Interviewer: The target is a putative selenoprotein from Halosimplex: MTTVTLTYCVPCGFRERALDTQQAILTSLEGQIDRFELVMGDHGVFRVEVGDEIVYDKERDTFDIDAIVRTVRGEL

The starting antibody Fv is: VH: EVKLVESGGGLGQPGGSLRLSCATSGFTFSDFDMNWARQPPGKALEWLGFILAKSLKETTEYSASVKGRFTISRDNSQGILYLQMNTLRAEDSATYYCARQDRVKIDYWGQGTSVTVSS VL: DVLMTQTPLSLPVSLGDQASISCRFSQSLLSSNLIRRFEWYLQKSGQSPKLLIYKASKRASGVPDRFSGSGSGTDFTLKISRVEAEDLGVYYCFQDDYKSATFGGGTKLEIK

Modelled complex:
Amino acid sequence: MTTVTLTYCVPCGFRERALDTQQAILTSLEGQIDRFELVMGDHGVFRVEVGDEIVYDKERDTFDIDAIVRTVRGEL
Amino acid sequence: EVKLVESGGGLGQPGGSLRLSCATSGFTFSDFDMNWARQPPGKALEWLGFILAKSLKETTEYSASVKGRFTISRDNSQGILYLQMNTLRAEDSATYYCARQDRVKIDYWGQGTSVTVSS
Amino acid sequence: DVLMTQTPLSLPVSLGDQASISCRFSQSLLSSNLIRRFEWYLQKSGQSPKLLIYKASKRASGVPDRFSGSGSGTDFTLKISRVEAEDLGVYYCFQDDYKSATFGGGTKLEIK
Repeated sequence: MTTVTLTYCVPCGFRERALDTQQAILTSLEGQIDRFELVMGDHGVFRVEVGDEIVYDKERDTFDIDAIVRTVRGEL
Repeated sequence: EVKLVESGGGLGQPGGSLRLSCATSGFTFSDFDMNWARQPPGKALEWLGFILAKSLKETTEYSASVKGRFTISRDNSQGILYLQMNTLRAEDSATYYCARQDRVKIDYWGQGTSVTVSS
Repeated sequence: DVLMTQTPLSLPVSLGDQASISCRFSQSLLSSNLIRRFEWYLQKSGQSPKLLIYKASKRASGVPDRFSGSGSGTDFTLKISRVEAEDLGVYYCFQDDYKSATFGGGTKLEIK
């Protein structure tokens, strides 16, 4: 069972970025994903995980949707 | 059984062109990213570029050393990877390898094909 | 651009010795994503490269447990606990960031 989780900061106004990121991931990879979770968070969080593996973290990574999609595929 | 076989190497002229092929078998070619690398005689390996799987639109990226001169393409129906080498230089003389990338790891390499560009 | 330095270039050993090979980056460009794409390869004389370690520390299928990889940030190490004759050859580190990739300069593991 492959779960992708996108956690984003609600008060930061990241909803549109989160939905754009989700759409990019699903457009390419939905056939390989069993479950996609959007998780509402705070304190500036914006993070993508495959299972327990963090594949994008705003604090450490440059935001690049194409790179995020390729990294998610790498962990499926 | 995964198999990669490069061909098309040989003698080239400066400013000329060569096209290398990598015939694959034993896996669903279109699902994998593919890489080209080279190794001049007695020198270190050098990554040249990749072409992504069909699901990621077969996007290519190149090392600075070959960008604008070399083009990677793939024929997913025949399972063949290509390297078009234009504007050849003496420093392009090397053994050229194709390699399969299974998501995060480059796990299978071909035997290589030799290219010599006369100086 | 980030400079990747592999050391040593030549590593003479006796069979049974422990060997240690290092790759260092000039600055920490290795995020959690980039560490996932750090690998070690062995190229024996006359052969194509063969994957030993991926994701910095995971052994590829069929690789003996005397090989171990470690590191994060700017420093990565490959260790061989007891060198055997079949381990001789040139070792390469490899890193890619989904836009480009680089091999290290190689380390020749050879008999003293």

Where do they meet?

Designer: Mainly along the target helix bearing R70, T71, R73, G74 and E75, the strand around E53 and V55, and the loop holding D61 and D64. Numbering is sequential along each chain; antibody residues are marked VH or VL, and unmarked residues are the target's. Every structure and effect here is a model's prediction, with no binding measurements behind it.

Interviewer: What happens with VH R103I + VL K99R?

Designer: VH R103, in CDR-H3, rests against G74 and hydrogen-bonds to the L76 backbone. VL K99, in CDR-L3, forms a salt bridge with D64 and lies near the like-charged R70. The pair is predicted to diminish binding, and no reliable pose emerges. Isoleucine cannot donate a side-chain hydrogen bond, which may matter, but either substitution could be responsible.

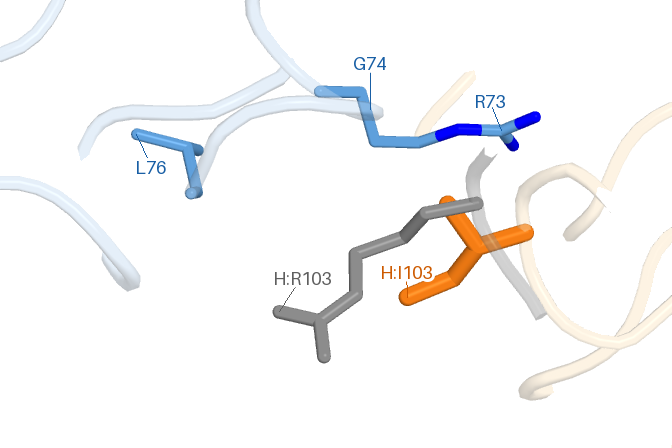
VH R103I beside R73, G74 and L76, with the old side chain gray, the new one orange and target residues blue. Each close-up shows one of several predicted models, with close polar atoms joined by dashes; only those that persist from model to model count as bonds in the text.

Interviewer: And VH D33S + VL Y98S?

Designer: VH D33, in CDR-H1, pairs with R73, while VL Y98, in CDR-L3, lies against R70 and T71. The calculation disfavors this design and leaves its placement uncertain. The serines remove both a complementary charge and a broad contact surface, plausibly loosening the hold on the helix.

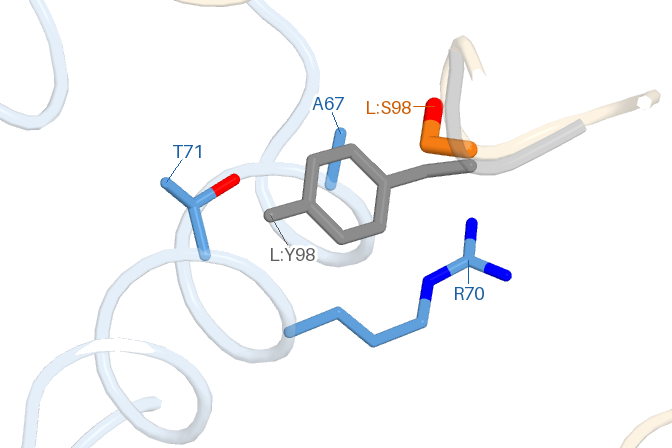
VL Y98S, laid onto the earlier pose, near A67, R70 and T71.

Interviewer: How about VH L56D + VL R36F?

Designer: VH L56, in CDR-H2, leans on R70 and R73. VL R36, in CDR-L1, bridges to E53 and E75 and hydrogen-bonds to the I54 backbone. Predicted affinity falls, with no dependable structure to inspect. Aspartate may be a poor replacement for leucine against the arginines' hydrocarbon stems, though the substitutions are not separated.

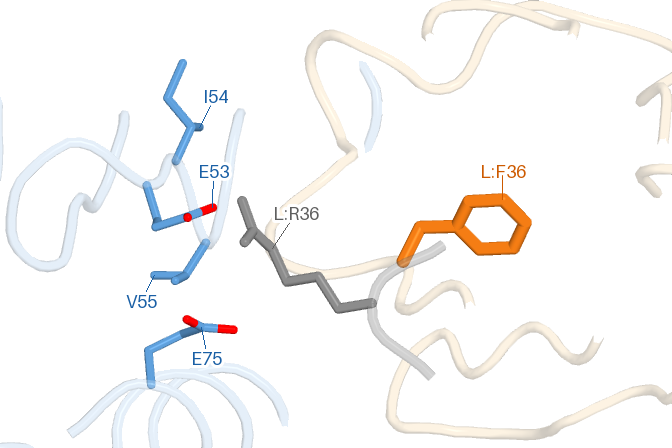
VL R36F with E53, I54, V55 and E75.

Interviewer: What if the pairing is VL S32A + VL R36F?

Designer: VL S32, also in CDR-L1, only grazes I54 and D61, and VL R36 has the contacts just described. This combination is predicted to be tolerated, and the starting design remains the current lead. VL F36 settles against T71 and E75, the VL A32 backbone bonds to D61, and VL N33 gains a hydrogen bond to T71. These may offset the lost salt bridges, casting suspicion on VH L56D in the previous design.

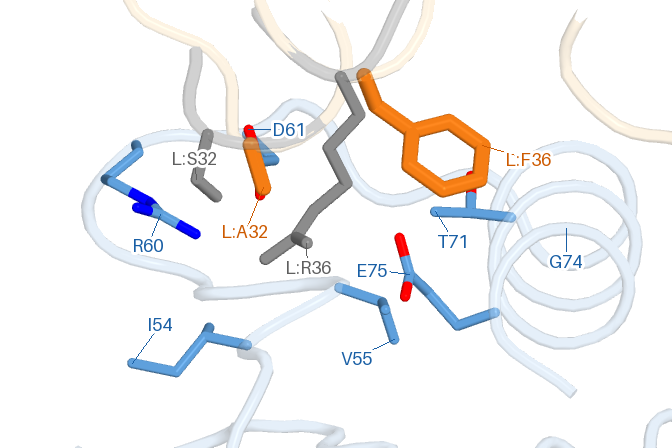
VL R36F + VL S32A among I54, V55, D61, T71 and E75.

Interviewer: What does VL S32K + VL K99G do?

Designer: It replaces that lightly engaged serine and the lysine paired with D64. The change is predicted to be damaging, and the model finds no convincing arrangement. Losing the salt bridge could be costly, or lysine could crowd the space near D61.

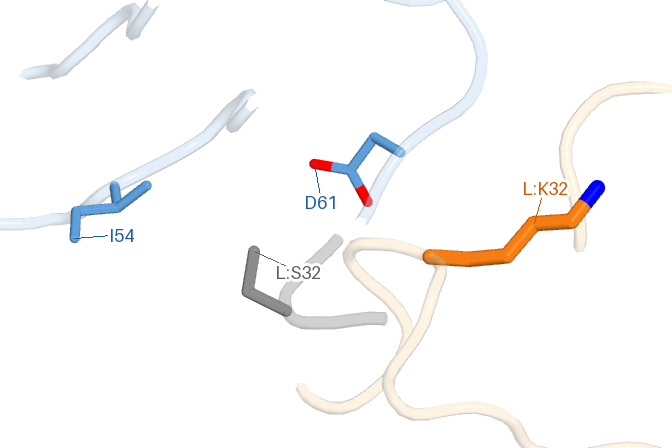
VL S32K, laid onto the earlier pose, near I54 and D61.

Interviewer: And VL Y98V alone?

Designer: It trades the tyrosine lying on R70 and T71 for a compact, branched side chain. This is predicted to boost binding and becomes the current lead. VL V98 nestles against A67 and its backbone hydrogen-bonds to R70, although VL R36 loses some packing with E75. The smaller residue probably lets CDR-L3 seat more closely on the helix.

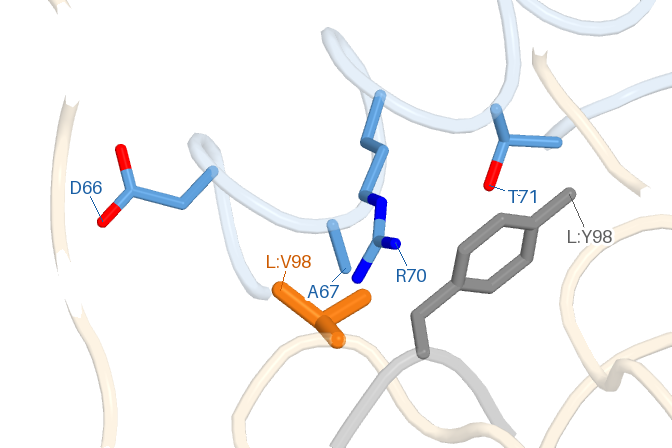
VL Y98V beside D66, A67, R70 and T71.

Interviewer: How does VL K55R compare?

Designer: VL K55, in CDR-L2, makes a salt bridge with E75. Predicted affinity is essentially unchanged, so the lysine stays. Arginine bonds to the G74 backbone instead; VL N33 and VL R36 gain packing on T71 and E75, while VH R103 slips off G74. It looks like an even exchange.

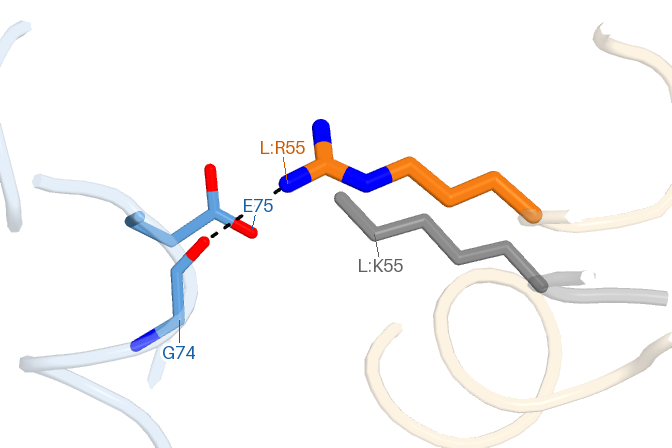
VL K55R near G74 and E75.

Interviewer: What about VL D96W?

Designer: In the current lead, this CDR-L3 aspartate pairs with R70. Tryptophan is predicted to be tolerated, without displacing the lead. Its ring lies against R70, and hydrogen bonds form from VH R103 to Q32 and VL R37 to T71. However, CDR-H3 loses its packing on G74, and VL K55 its bridge to E75. R70 apparently accepts an aromatic partner, at a cost elsewhere.

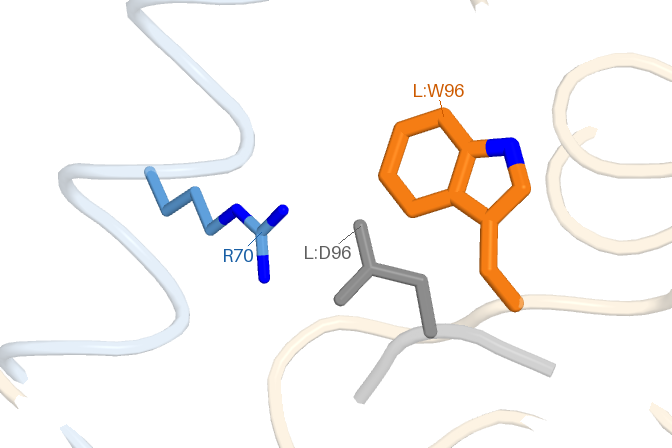
VL D96W beside R70.

Interviewer: And VH F50I + VL S32T?

Designer: VH F50, in CDR-H2, presses against R70, and the VL S32 backbone now bonds to D61. The calculation is indifferent, and neither is kept. VL T32 touches R60 and bonds to D61, but VH I50 scarcely reaches R70, which also loses its links to VH D33 and VH Q101. VH R103 trades G74 for Q32. Gains at the target loop may balance losses at the helix.

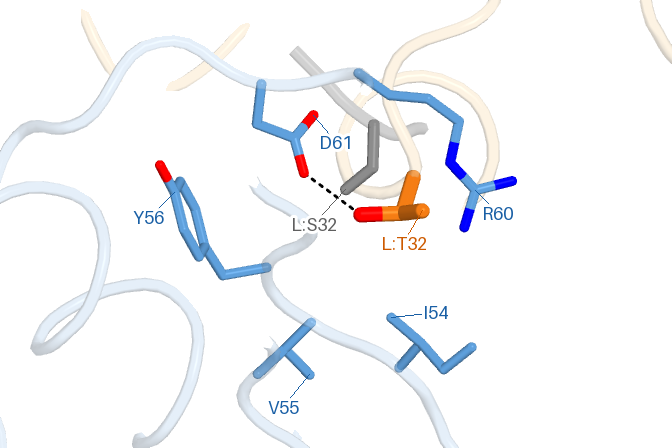
VL S32T with I54, V55, Y56, R60 and D61.

Interviewer: What comes of VH R103E + VL D97N?

Designer: VH R103 contacts G74 and the L76 backbone, whereas VL D97, in CDR-L3, has no stable partner. Predicted affinity falls sharply, and the pose becomes unreliable. A negative charge probably suits the helix's carbonyl-rich end and the nearby chain terminus poorly, though VL D97N may contribute.

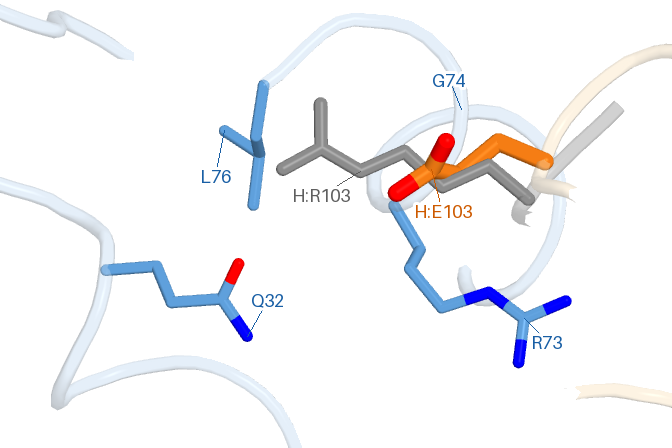
VH R103E near Q32, R73, G74 and L76.

Interviewer: How about VL L29S + VL L30F?

Designer: Both are in CDR-L1, where VL L29 makes no lasting contact and VL L30 merely brushes R60 and D61. Together they are favored by the calculation and join VL Y98V in the current lead. VL F30 lies against D61, while VL S29 has no steady partner. Packing also appears between VH L56 and V69, VL R36 and E53, and VL V98 and T71. The larger ring may fill a gap, but the serine could help by reshaping the loop.

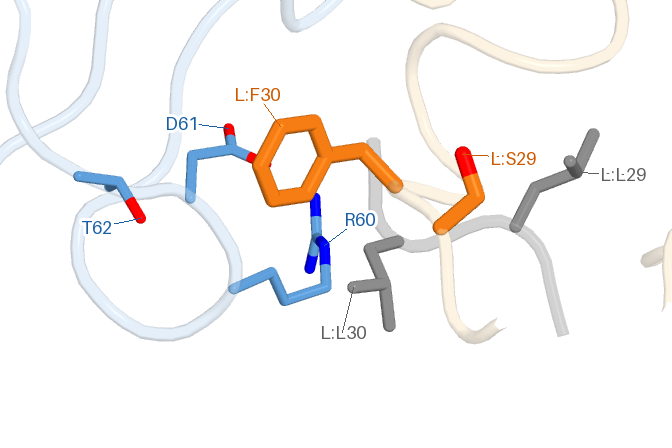
VL L29S + VL L30F near R60, D61 and T62, with the old binder laid onto the new pose.

Interviewer: And VH S55E + VH R103K?

Designer: VH S55, in CDR-H2, bonds to S28 through its backbone. VH R103 by now only skims R73, G74 and L76. The pair is predicted to be strongly advantageous, and both enter the current lead. VH E55 keeps the S28 bond, hydrogen-bonds to Q32, and lies along R73 in a salt bridge. VH K103 restores the G74 contact and the L76 backbone bond. VL F30 gains A67 and VL S31 a backbone bond to D61, while VH L56 leaves V69. Both new side chains seem well matched in reach and charge, so the credit cannot be divided.

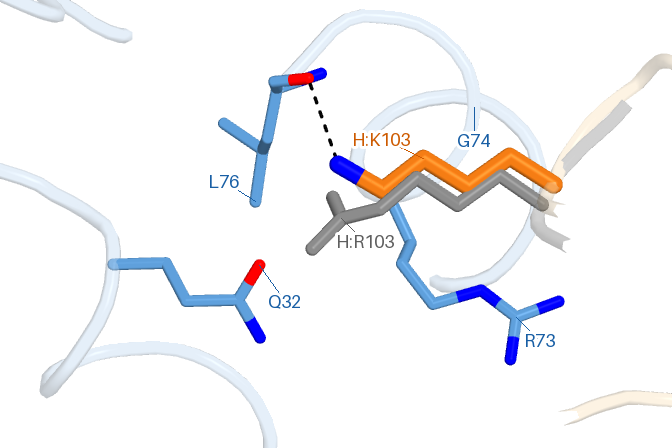
VH R103K with Q32, R73, G74 and L76.

Interviewer: What does VH A53Q do?

Designer: This CDR-H2 alanine makes only glancing contact with R73. Glutamine is predicted to diminish binding substantially. It touches and hydrogen-bonds to R73, but VH E55 loses its hold on both R73 and Q32, despite added packing at S28 and V69. The glutamine seems to displace a better partner.

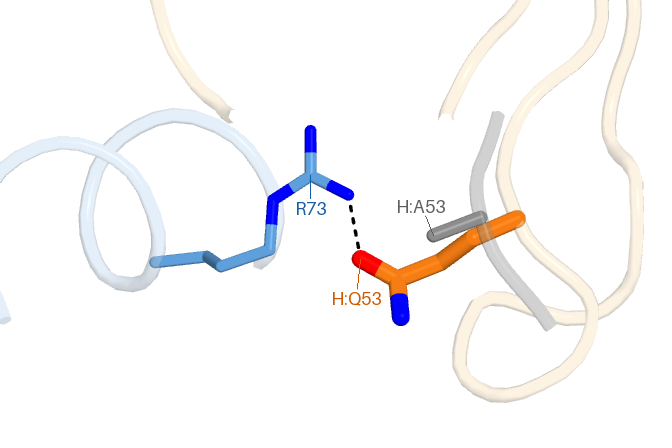
VH A53Q beside R73.

Interviewer: And VL V98Y + VL A101G?

Designer: VL V98 fits against A67, R70 and T71, with its backbone bonded to R70; VL A101, also in CDR-L3, has no regular target contact. The calculation strongly disfavors the pair. Tyrosine covers the same residues and bonds to T71, and VL F30 gains contact with Y56 and D61, but the backbone bond to R70 disappears. That fits the earlier preference for valine, although glycine may also loosen the loop.

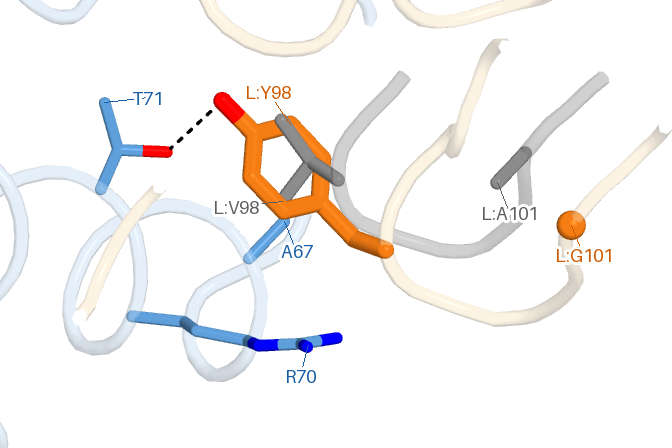
VL V98Y + VL A101G near A67, R70 and T71.

Interviewer: What about VH E55D + VH K57P?

Designer: VH E55 engages S28, Q32 and R73, and nearby VH K57 just brushes S28. The change is predicted to be very damaging. VH D55 keeps the R73 salt bridge but loses the S28 and Q32 bonds, VH P57 still hardly meets S28, and VL D96 parts from R70. Aspartate may be too short, or proline may distort CDR-H2.

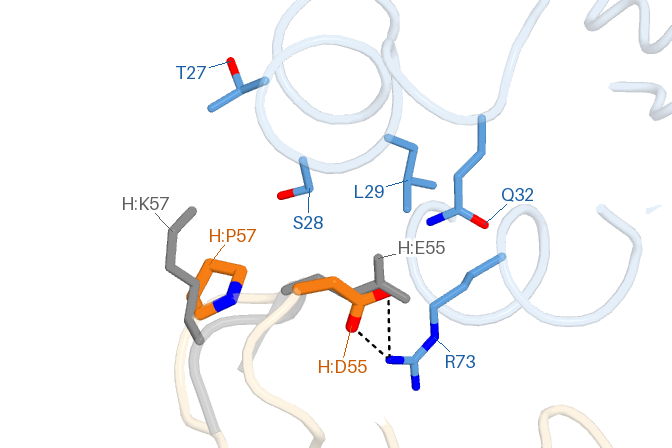
VH E55D + VH K57P with T27, S28, L29, Q32 and R73.

Interviewer: Which design comes out best overall?

Designer: The one with VH S55E + VH R103K + VL L29S + VL L30F + VL Y98V, whose interface is confidently modelled and whose predicted binding is far better than the start's: VH: EVKLVESGGGLGQPGGSLRLSCATSGFTFSDFDMNWARQPPGKALEWLGFILAKELKETTEYSASVKGRFTISRDNSQGILYLQMNTLRAEDSATYYCARQDKVKIDYWGQGTSVTVSS VL: DVLMTQTPLSLPVSLGDQASISCRFSQSSFSSNLIRRFEWYLQKSGQSPKLLIYKASKRASGVPDRFSGSGSGTDFTLKISRVEAEDLGVYYCFQDDVKSATFGGGTKLEIK

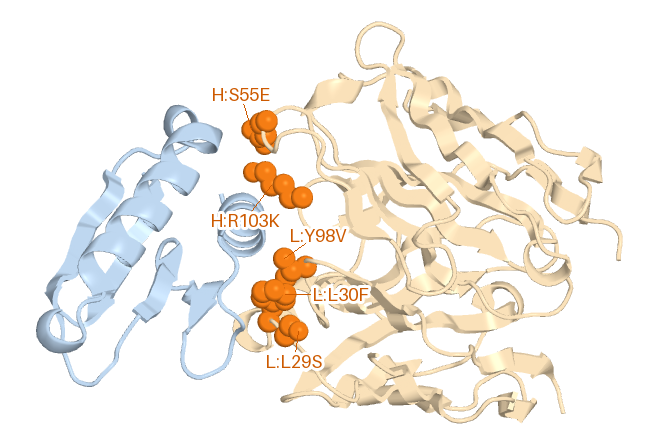
The final complex, with the target pale blue, the binder pale orange and side chains that differ from the start as orange spheres.

Interviewer: So what does this target want from a binder?

Designer: The predictions favor surrounding R70 and R73 with acidic residues, at VH D33, VH E55 and VL D96, and covering their stems with hydrophobic ones, at VH F50, VH L52 and VH L56. They favor compact VL V98 against the helix and positive VH K103 at its end. Along the acidic loop, the best design places aromatic VL F30 near D64 and A67, small polar VL S31 and VL S32 at D61, and VL K99 opposite D64. VL positions 36, 55 and 96 appear more forgiving.

The clearest thing to avoid is glutamine at VH 53, where a new contact appears to cost better ones. On evidence from paired substitutions, the predictions also discourage glutamate or isoleucine at VH 103, aspartate at VH 56, and shortening VH E55 alongside a proline at VH 57.